Student: What is the target, and where does the binder sit on it?

Tutor: It is a DUF669 domain-containing protein from a Planctomycetota bacterium, possibly a single domain of it. The site spans strands, loops and a helical stretch, mixing arginines with acidic, polar and hydrophobic residues.

Student: Here is the target sequence: MQIDFSEVPEVEDLCSVPAGEYTCTVSEVRESISPAGHARWGLRWEVVEGEWSGRTACWDSLHFSERGLARARFVLRVLGFAADGKLDLEGVSLLGKRARVTVTPEEREDPMTGVKRRQNRVPFTGYAPAPPGGRQG

And here is the starting minibinder, 67 residues long: SKLREALKRVLKKHGVSSLLRIFEKKMSEFEGLNKNQIALLIFFIAIEYIDDEELAREIADEVVKEL

A model of the two together, with the target as the first chain:
């Protein structure tokens, strides 16, 4: 018997947090190149404080294509990068950077299979700078 | 609205009419935006479901041209 896991959702995707705003860190960055040759960064936002600490708040993607650049710059600036001119992406590390992240849950239906699942998303401008000093003990 | 009708037609043209419901839930996010900002937001929303940068860009650009 052969099992095809390619369409099985990750356990972390099923363990979302309620809608709200959270202080999060980038706990994983998945880099890829789109078919058109543009950089694409998948960011895992992990809650760093409170009841939901340690949970994945959401994944979000930055697209370094023509229509994706404005949002990519917005997010980079929230994370403290001076993205005002030319920027060498190989010199940028988002891992461990913090932001206030707004998540909204939505039901997503796979158009190929009809399978429905709930997942969190970040609205277009759903980022704000993290509070100074971060976590205090 | 004019944006909703443009979305409906363009999404149907590209065989992704099911995405209209997603855009309808987010219609308030388009309030007060100029055409370029509307295109950026359409791309942002579409790319999460289509995962095809070229198609998402085409949808965004075509919708804005109808406005």
């Amino acid at each position: 018997m052969q099992i095809d896991f390619s369409e099985v959702p990750e356990v972390e995707d099923l363990c979302s947090v309620p809608a709200g705003e959270y202080t999060c860190t980038v706990s994983e960055v998945r880099e890829s190149i789109s078919p058109a040759g543009h950089a694409r960064w998948g960011l895992r936002w992990e809650v760093v404080e409170g009841e939901w600490s340690g949970r994945t708040a959401c994944w979000d993607s930055l697209h370094f294509s023509e229509r994706g650049l404005a949002r990519a710059r917005f997010v980079l600036r929230v994370l403290g990068f001076a993205a005002d001119g030319k920027l060498d992406l190989e010199g940028v590390s988002l891992l461990g950077k913090r932001a206030r992240v707004t998540v909204t849950p939505e039901e997503r239906e796979d158009p190929m299979t009809g399978v429905k699942r709930r997942q969190n998303r970040v609205p277009f401008t759903g980022y704000a700078p993290a509070p100074p000093g971060g976590r205090q003990g | 609205s004019k944006l909703r009708e443009a979305l409906k037609r363009v999404l149907k043209k590209h065989g992704v009419s099911s995405l209209l419901r997603i855009f309808e839930k987010k219609m308030s996010e388009f309030e007060g935006l100029n055409k370029n900002q509307i295109a950026l937001l359409i791309f942002f929303i579409a790319i999460e479901y289509i995962d095809d940068e070229e198609l998402a860009r085409e949808i965004a650009d075509e919708v804005v041209k109808e406005l």

How are its variants judged?

Tutor: Every structure and every verdict on binding comes from computation, not measurement. In the starting model, the binder's third helix supplies most of the interface, helped by the second and fourth.

Student: What happens with Phe44Val, Ile45Trp and Glu53Asp together?

Tutor: Predicted binding is weaker. Originally, binder Phe44 rests against target Arg71, Pro123 and Phe124, binder Glu53 bonds with target Ser34 and Arg40, and Ile45 has no steady partner. Shorter side chains at 44 and 53 may not reach, but the variant cannot be placed reliably, and no edit is isolated.

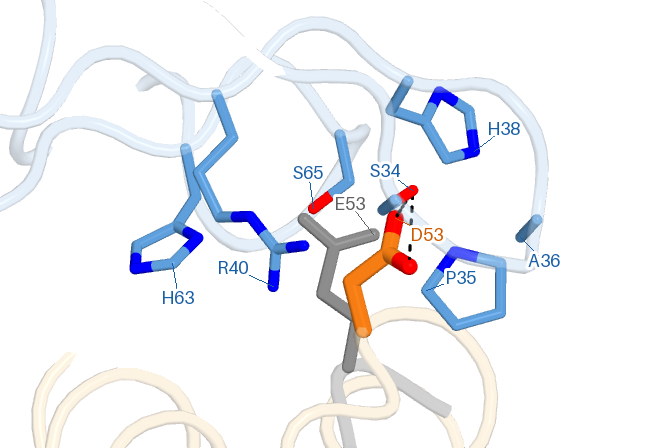
Glu53Asp near target Ser34, His38 and Arg40, with the old side chain gray, the new one orange and target residues blue. Dashes in these pictures mark polar contacts in a single prediction; the text counts only contacts that most of the models share.

Student: And Phe43Leu, Phe44Glu and Tyr49Phe?

Tutor: These are expected to reduce affinity. The new pose is uncertain, but the third helix loses two rings that lay against the target, plus the Tyr49 hydroxyl, the likely source of a hydrogen bond to target Glu106.

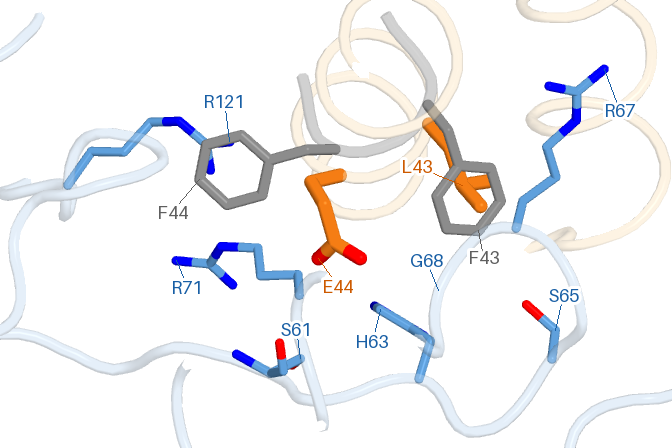
Phe44Glu and Phe43Leu near target His63, Arg67, Gly68 and Arg71.

Student: What about Ile47Ala alone?

Tutor: That is a predicted loss. Binder Ile47, on the third helix, leans on target His63. Alanine probably leaves a gap there, though no dependable pose confirms it.

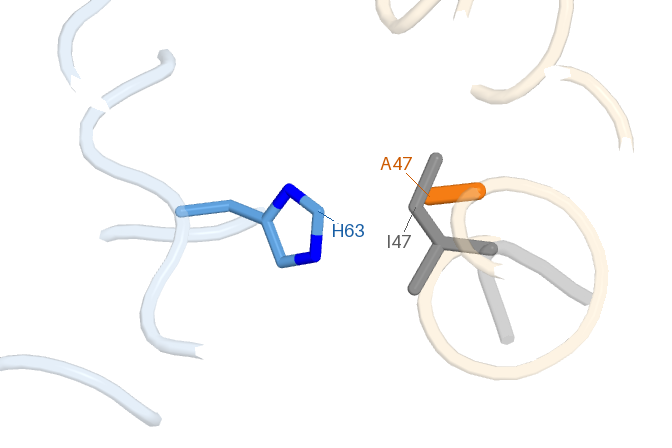
Ile47Ala beside target His63.

Student: How does Phe43Leu fare by itself?

Tutor: Predicted binding weakens, and the placement is unclear. The original ring covers target Arg67 and Gly68. Glycine leaves its backbone exposed, which may suit a flat ring better than branched leucine.

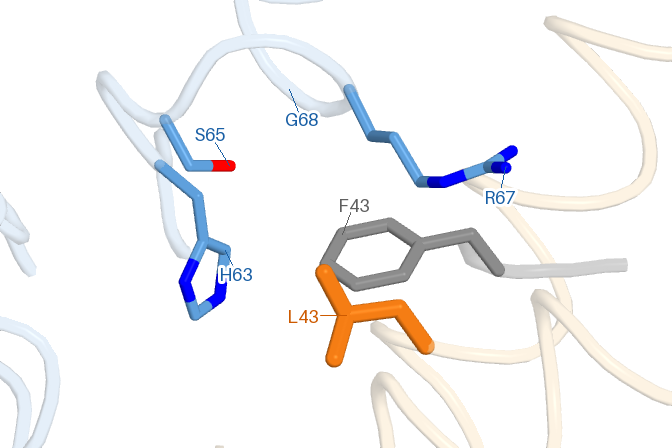
Phe43Leu near target His63, Arg67 and Gly68.

Student: What does Glu53Ser do, on the fourth helix?

Tutor: It is expected to reduce affinity. Glutamate forms a salt bridge with target Arg40 and a hydrogen bond with Ser34. Serine lacks its charge and reach, a plausible cause, although the new contacts are unresolved.

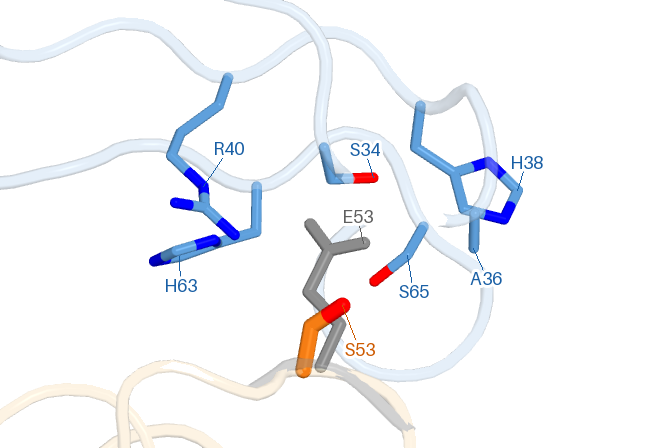
Glu53Ser laid onto the earlier pose, near target Ser34, His38 and Arg40.

Student: And Lys26Glu, on the second helix?

Tutor: The prediction is weaker binding, with no settled pose. Lysine pairs with target Glu106, despite lying near target Arg121. Reversing the charge may turn that pairing into repulsion.

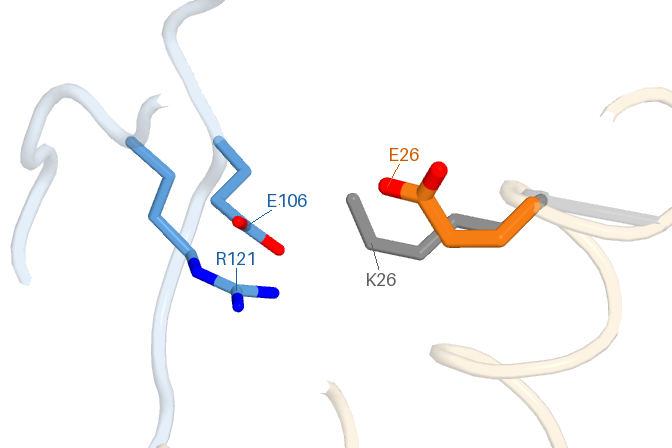
Lys26Glu overlaid on the earlier pose, with target Glu106 and Arg121.

Student: Suppose Phe43Gln, Glu48Ile and Tyr49Ile come together?

Tutor: They bring a predicted loss. The binder gives up the ring at 43, the glutamate against target Arg121, and the tyrosine touching target Glu106 and Arg108. Without a trustworthy pose, their shares remain unknown.

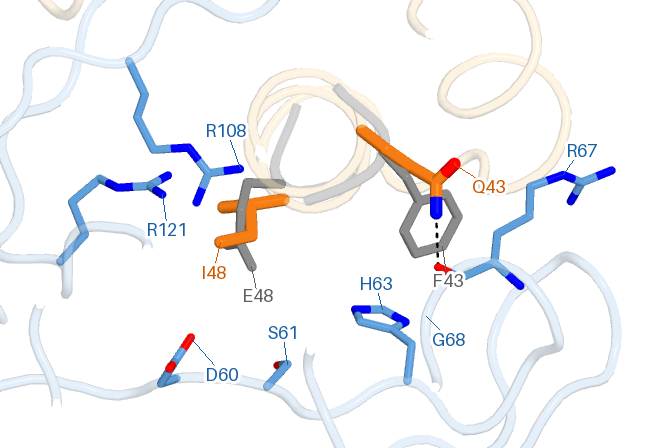
Glu48Ile and Phe43Gln near target Asp60, His63, Arg67 and Arg121.

Student: What about Ile22His, Lys26Tyr and Phe44Asp?

Tutor: Affinity is expected to fall. Binder Ile22 only grazes target Glu106, while Lys26 pairs with it. Aspartate at 44 would put a small charged group by target Pro123 and Phe124, which may be costly, but the edits are confounded and the geometry uncertain.

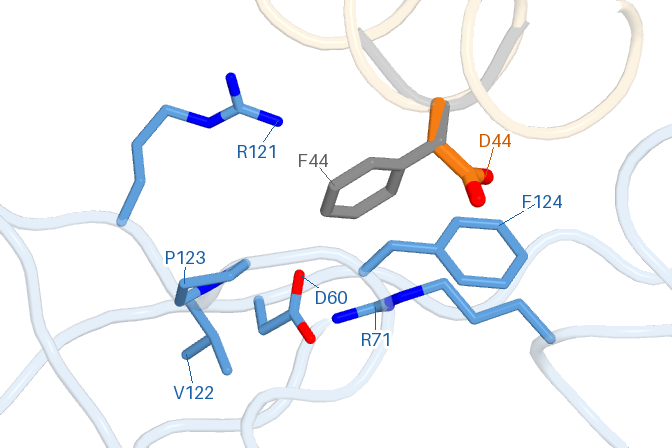
Phe44Asp laid onto the earlier pose, near target Asp60, Arg71 and Phe124.

Student: How does Glu29Phe turn out?

Tutor: Predicted binding is weaker. Binder Glu29, on the second helix, has no consistent target contact here, and the variant has no reliable placement, so contacts do not explain this.

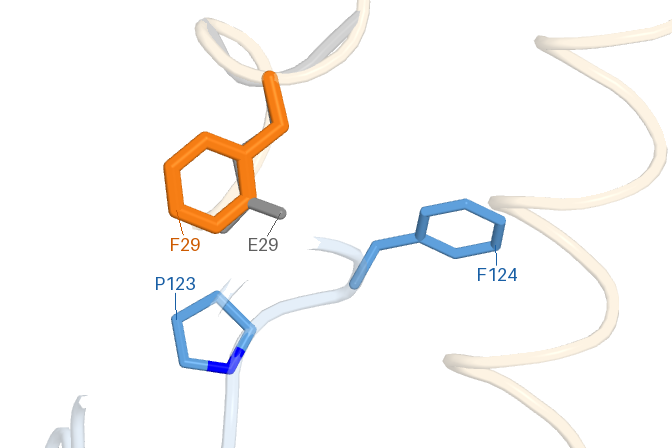
Glu29Phe overlaid on the earlier pose, beside target Pro123 and Phe124.

Student: And Leu40Asn, Phe44Tyr and Tyr49Arg?

Tutor: They give a large predicted gain, and this variant replaces the start as the best design so far. Binder Leu40 lay against target Arg67, Ala70 and Phe124, whereas Asn40 hydrogen-bonds to Arg67. Binder Tyr44 keeps a ring against target Arg71 and Phe124 while adding hydrogen bonds to Asp60, Arg71 and the Val122 backbone. Binder Arg49 forms a salt bridge with target Glu106, which binder Lys26 lets go. Better polar pairing probably helps, but this variant cannot apportion the credit.

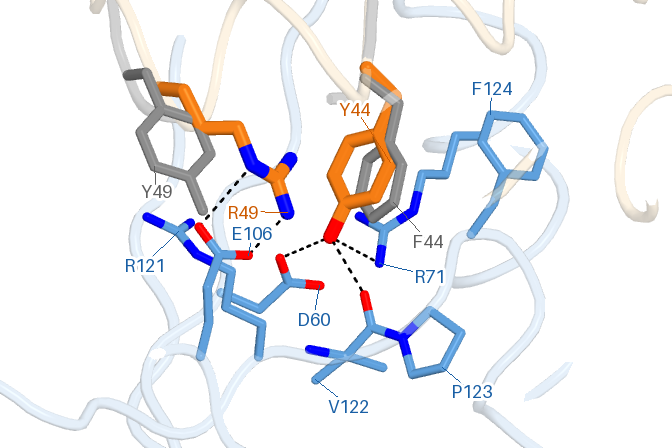
Phe44Tyr and Tyr49Arg near target Asp60, Arg71, Glu106 and Phe124.

Student: With those carried forward, what does Arg49Tyr do?

Tutor: That reversal is expected to reduce affinity. Tyrosine settles against target Arg108, and position 49 loses its salt bridge to target Glu106. Binder Lys26 regains its own, apparently without compensating. This suggests arginine is useful at 49, even near the positive target Arg121.

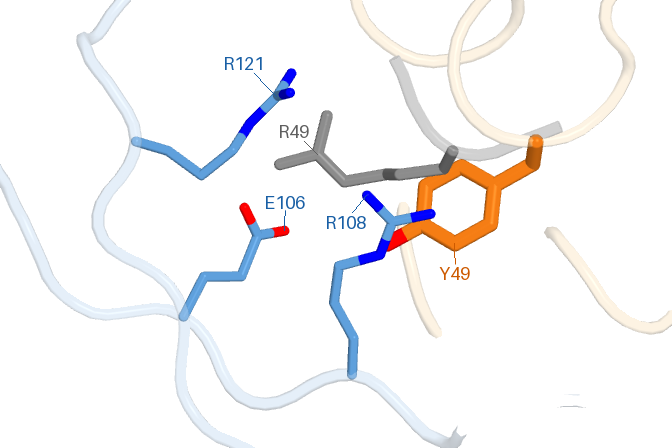
Arg49Tyr with target Glu106, Arg108 and Arg121.

Student: What about Glu48Lys, on the third helix?

Tutor: Predicted binding is much weaker. Binder Glu48 sits near the like-charged target Asp60, but hydrogen-bonds to His63 and forms a salt bridge with Arg121. Lysine bonds with target Asp60 and Ser61 instead and approaches the positive Arg71, while binder Tyr44 loses its bond to Asp60. The new salt bridge seems to disrupt a more valuable network.

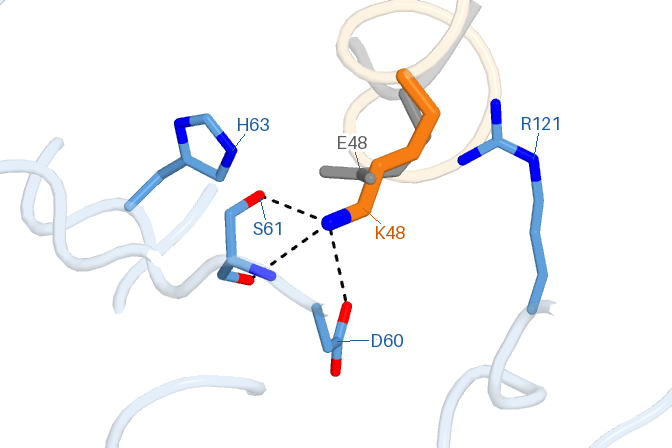
Glu48Lys near target Asp60, Ser61, His63 and Arg121.

Student: And Arg57Trp, on the fourth helix?

Tutor: A large predicted loss follows. Arginine only brushes target Arg67, whereas tryptophan presses against Glu66 and Arg67, and binder Glu53 loses touch with target Ser65. The bulk may disturb this polar patch, but the contacts hardly explain so large an effect.

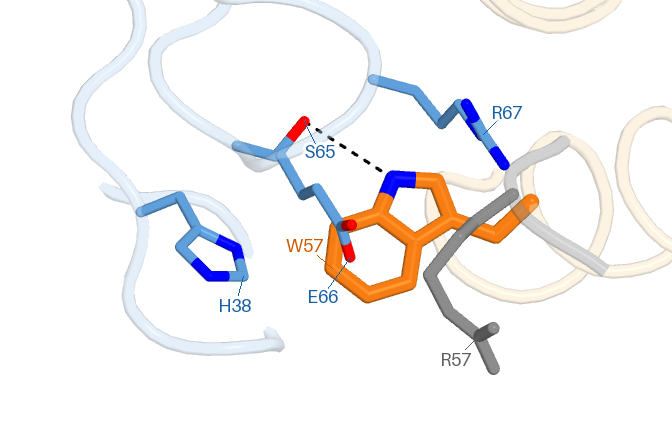
Arg57Trp near target Ser65, Glu66 and Arg67.

Student: How does Lys26Asn fare?

Tutor: It is expected to enhance affinity, and it joins the best design so far. Lys26 has no steady partner by now, while asparagine hydrogen-bonds to target Arg121. That arginine also gains a salt bridge to binder Glu29 and loses its bonds to binder Glu48. Removing an unpaired positive charge plausibly makes this area more hospitable to it.

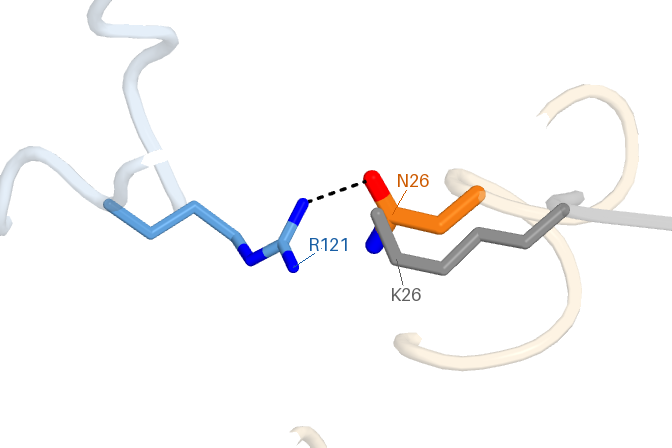
Lys26Asn beside target Arg121.

Student: What happens with Tyr44Leu?

Tutor: Predicted binding is weaker. Leucine still touches target Arg71 and Phe124, but the hydrogen bonds to Asp60, Arg71 and the Val122 backbone vanish. Binder Asn26 and Glu29 also release target Arg121. Hydrophobic contact alone apparently cannot replace tyrosine's ring and hydroxyl.

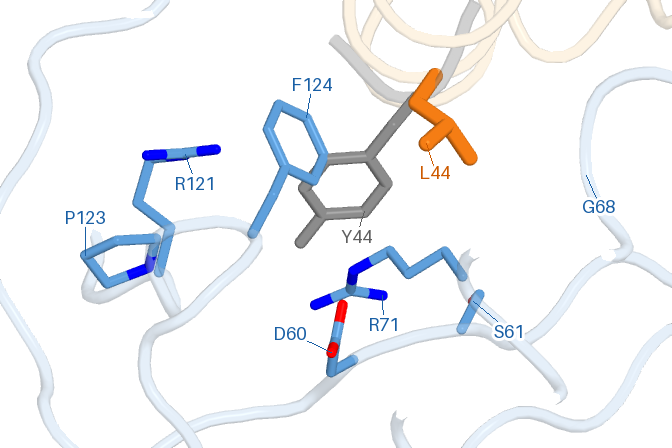
Tyr44Leu near target Asp60, Arg71 and Phe124.

Student: And Tyr44Asp, Arg49Tyr and Asp61Glu together?

Tutor: They are expected to reduce affinity sharply, and no convincing pose emerges. The edits remove the Tyr44 ring and the Arg49 charge, and lengthen binder Asp61, which pairs with target Arg67. The single edits at 44 and 49 make both positions suspects, while the effect of Asp61Glu is unknown.

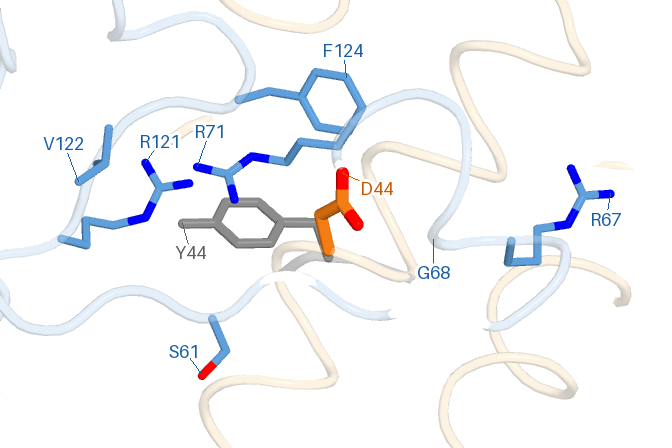
Tyr44Asp laid onto the earlier pose, near target Arg71, Val122 and Phe124.

Student: What about Leu41Val, on the third helix?

Tutor: Predicted binding is stronger, so the edit is kept. Both side chains rest against target Phe124. The smaller valine may fit more comfortably, but the contacts do not explain the difference.

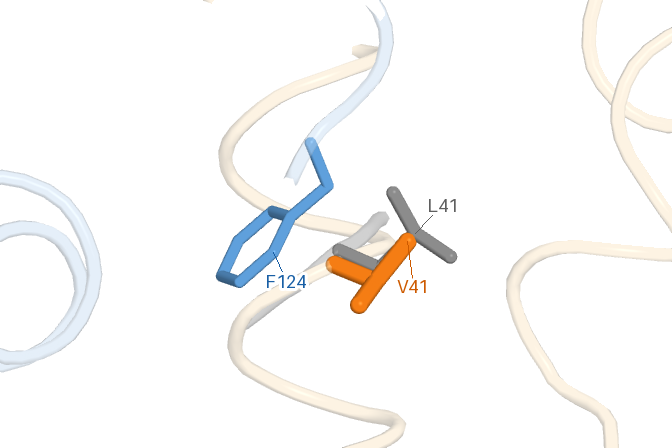
Leu41Val beside target Phe124.

Student: Which design comes out best overall?

Tutor: The one carrying Lys26Asn, Leu40Asn, Leu41Val, Phe44Tyr and Tyr49Arg. Its interface is modelled with confidence, and its predicted binding is far stronger than the start's. Its sequence is: SKLREALKRVLKKHGVSSLLRIFEKNMSEFEGLNKNQIANVIFYIAIERIDDEELAREIADEVVKEL

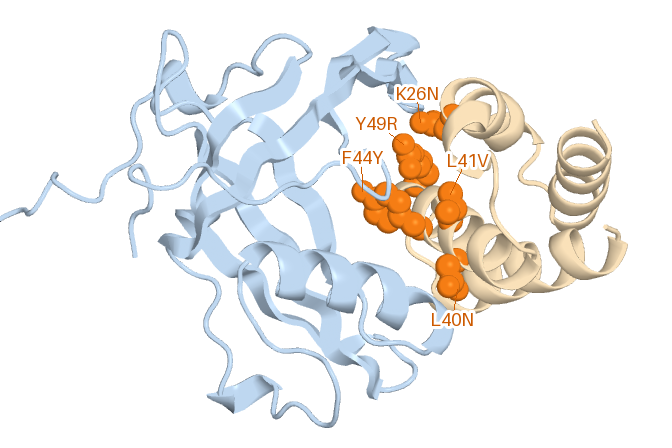
The whole final complex, with the target pale blue, the binder pale orange and side chains that differ from the start as orange spheres.

Student: So what does this target want from a binder?

Tutor: The predictions favor a third helix that combines close packing with polar bonds. Tyrosine at 44 does both, lying against target Arg71 and Phe124 while bonding to Asp60, Arg71 and the Val122 backbone. Around it, they favor phenylalanine at 43 over target Arg67 and Gly68, isoleucine at 47 against His63, and valine at 41 against Phe124. Asparagine at 40 bonds to target Arg67, though it is never tested alone.

Among the charged and polar positions, they favor arginine at 49 for target Glu106, glutamate at 48 for His63 and Arg121, glutamate at 53 for Ser34 and His38, and neutral asparagine at 26. Binder Asp51 and Asp61 add modelled salt bridges to target Arg40 and Arg67, respectively.

The predictions argue against shrinking 43, 44, 47 or 53, and against lysine at 48, glutamate at 26, or bulky aromatics at 29 and 57.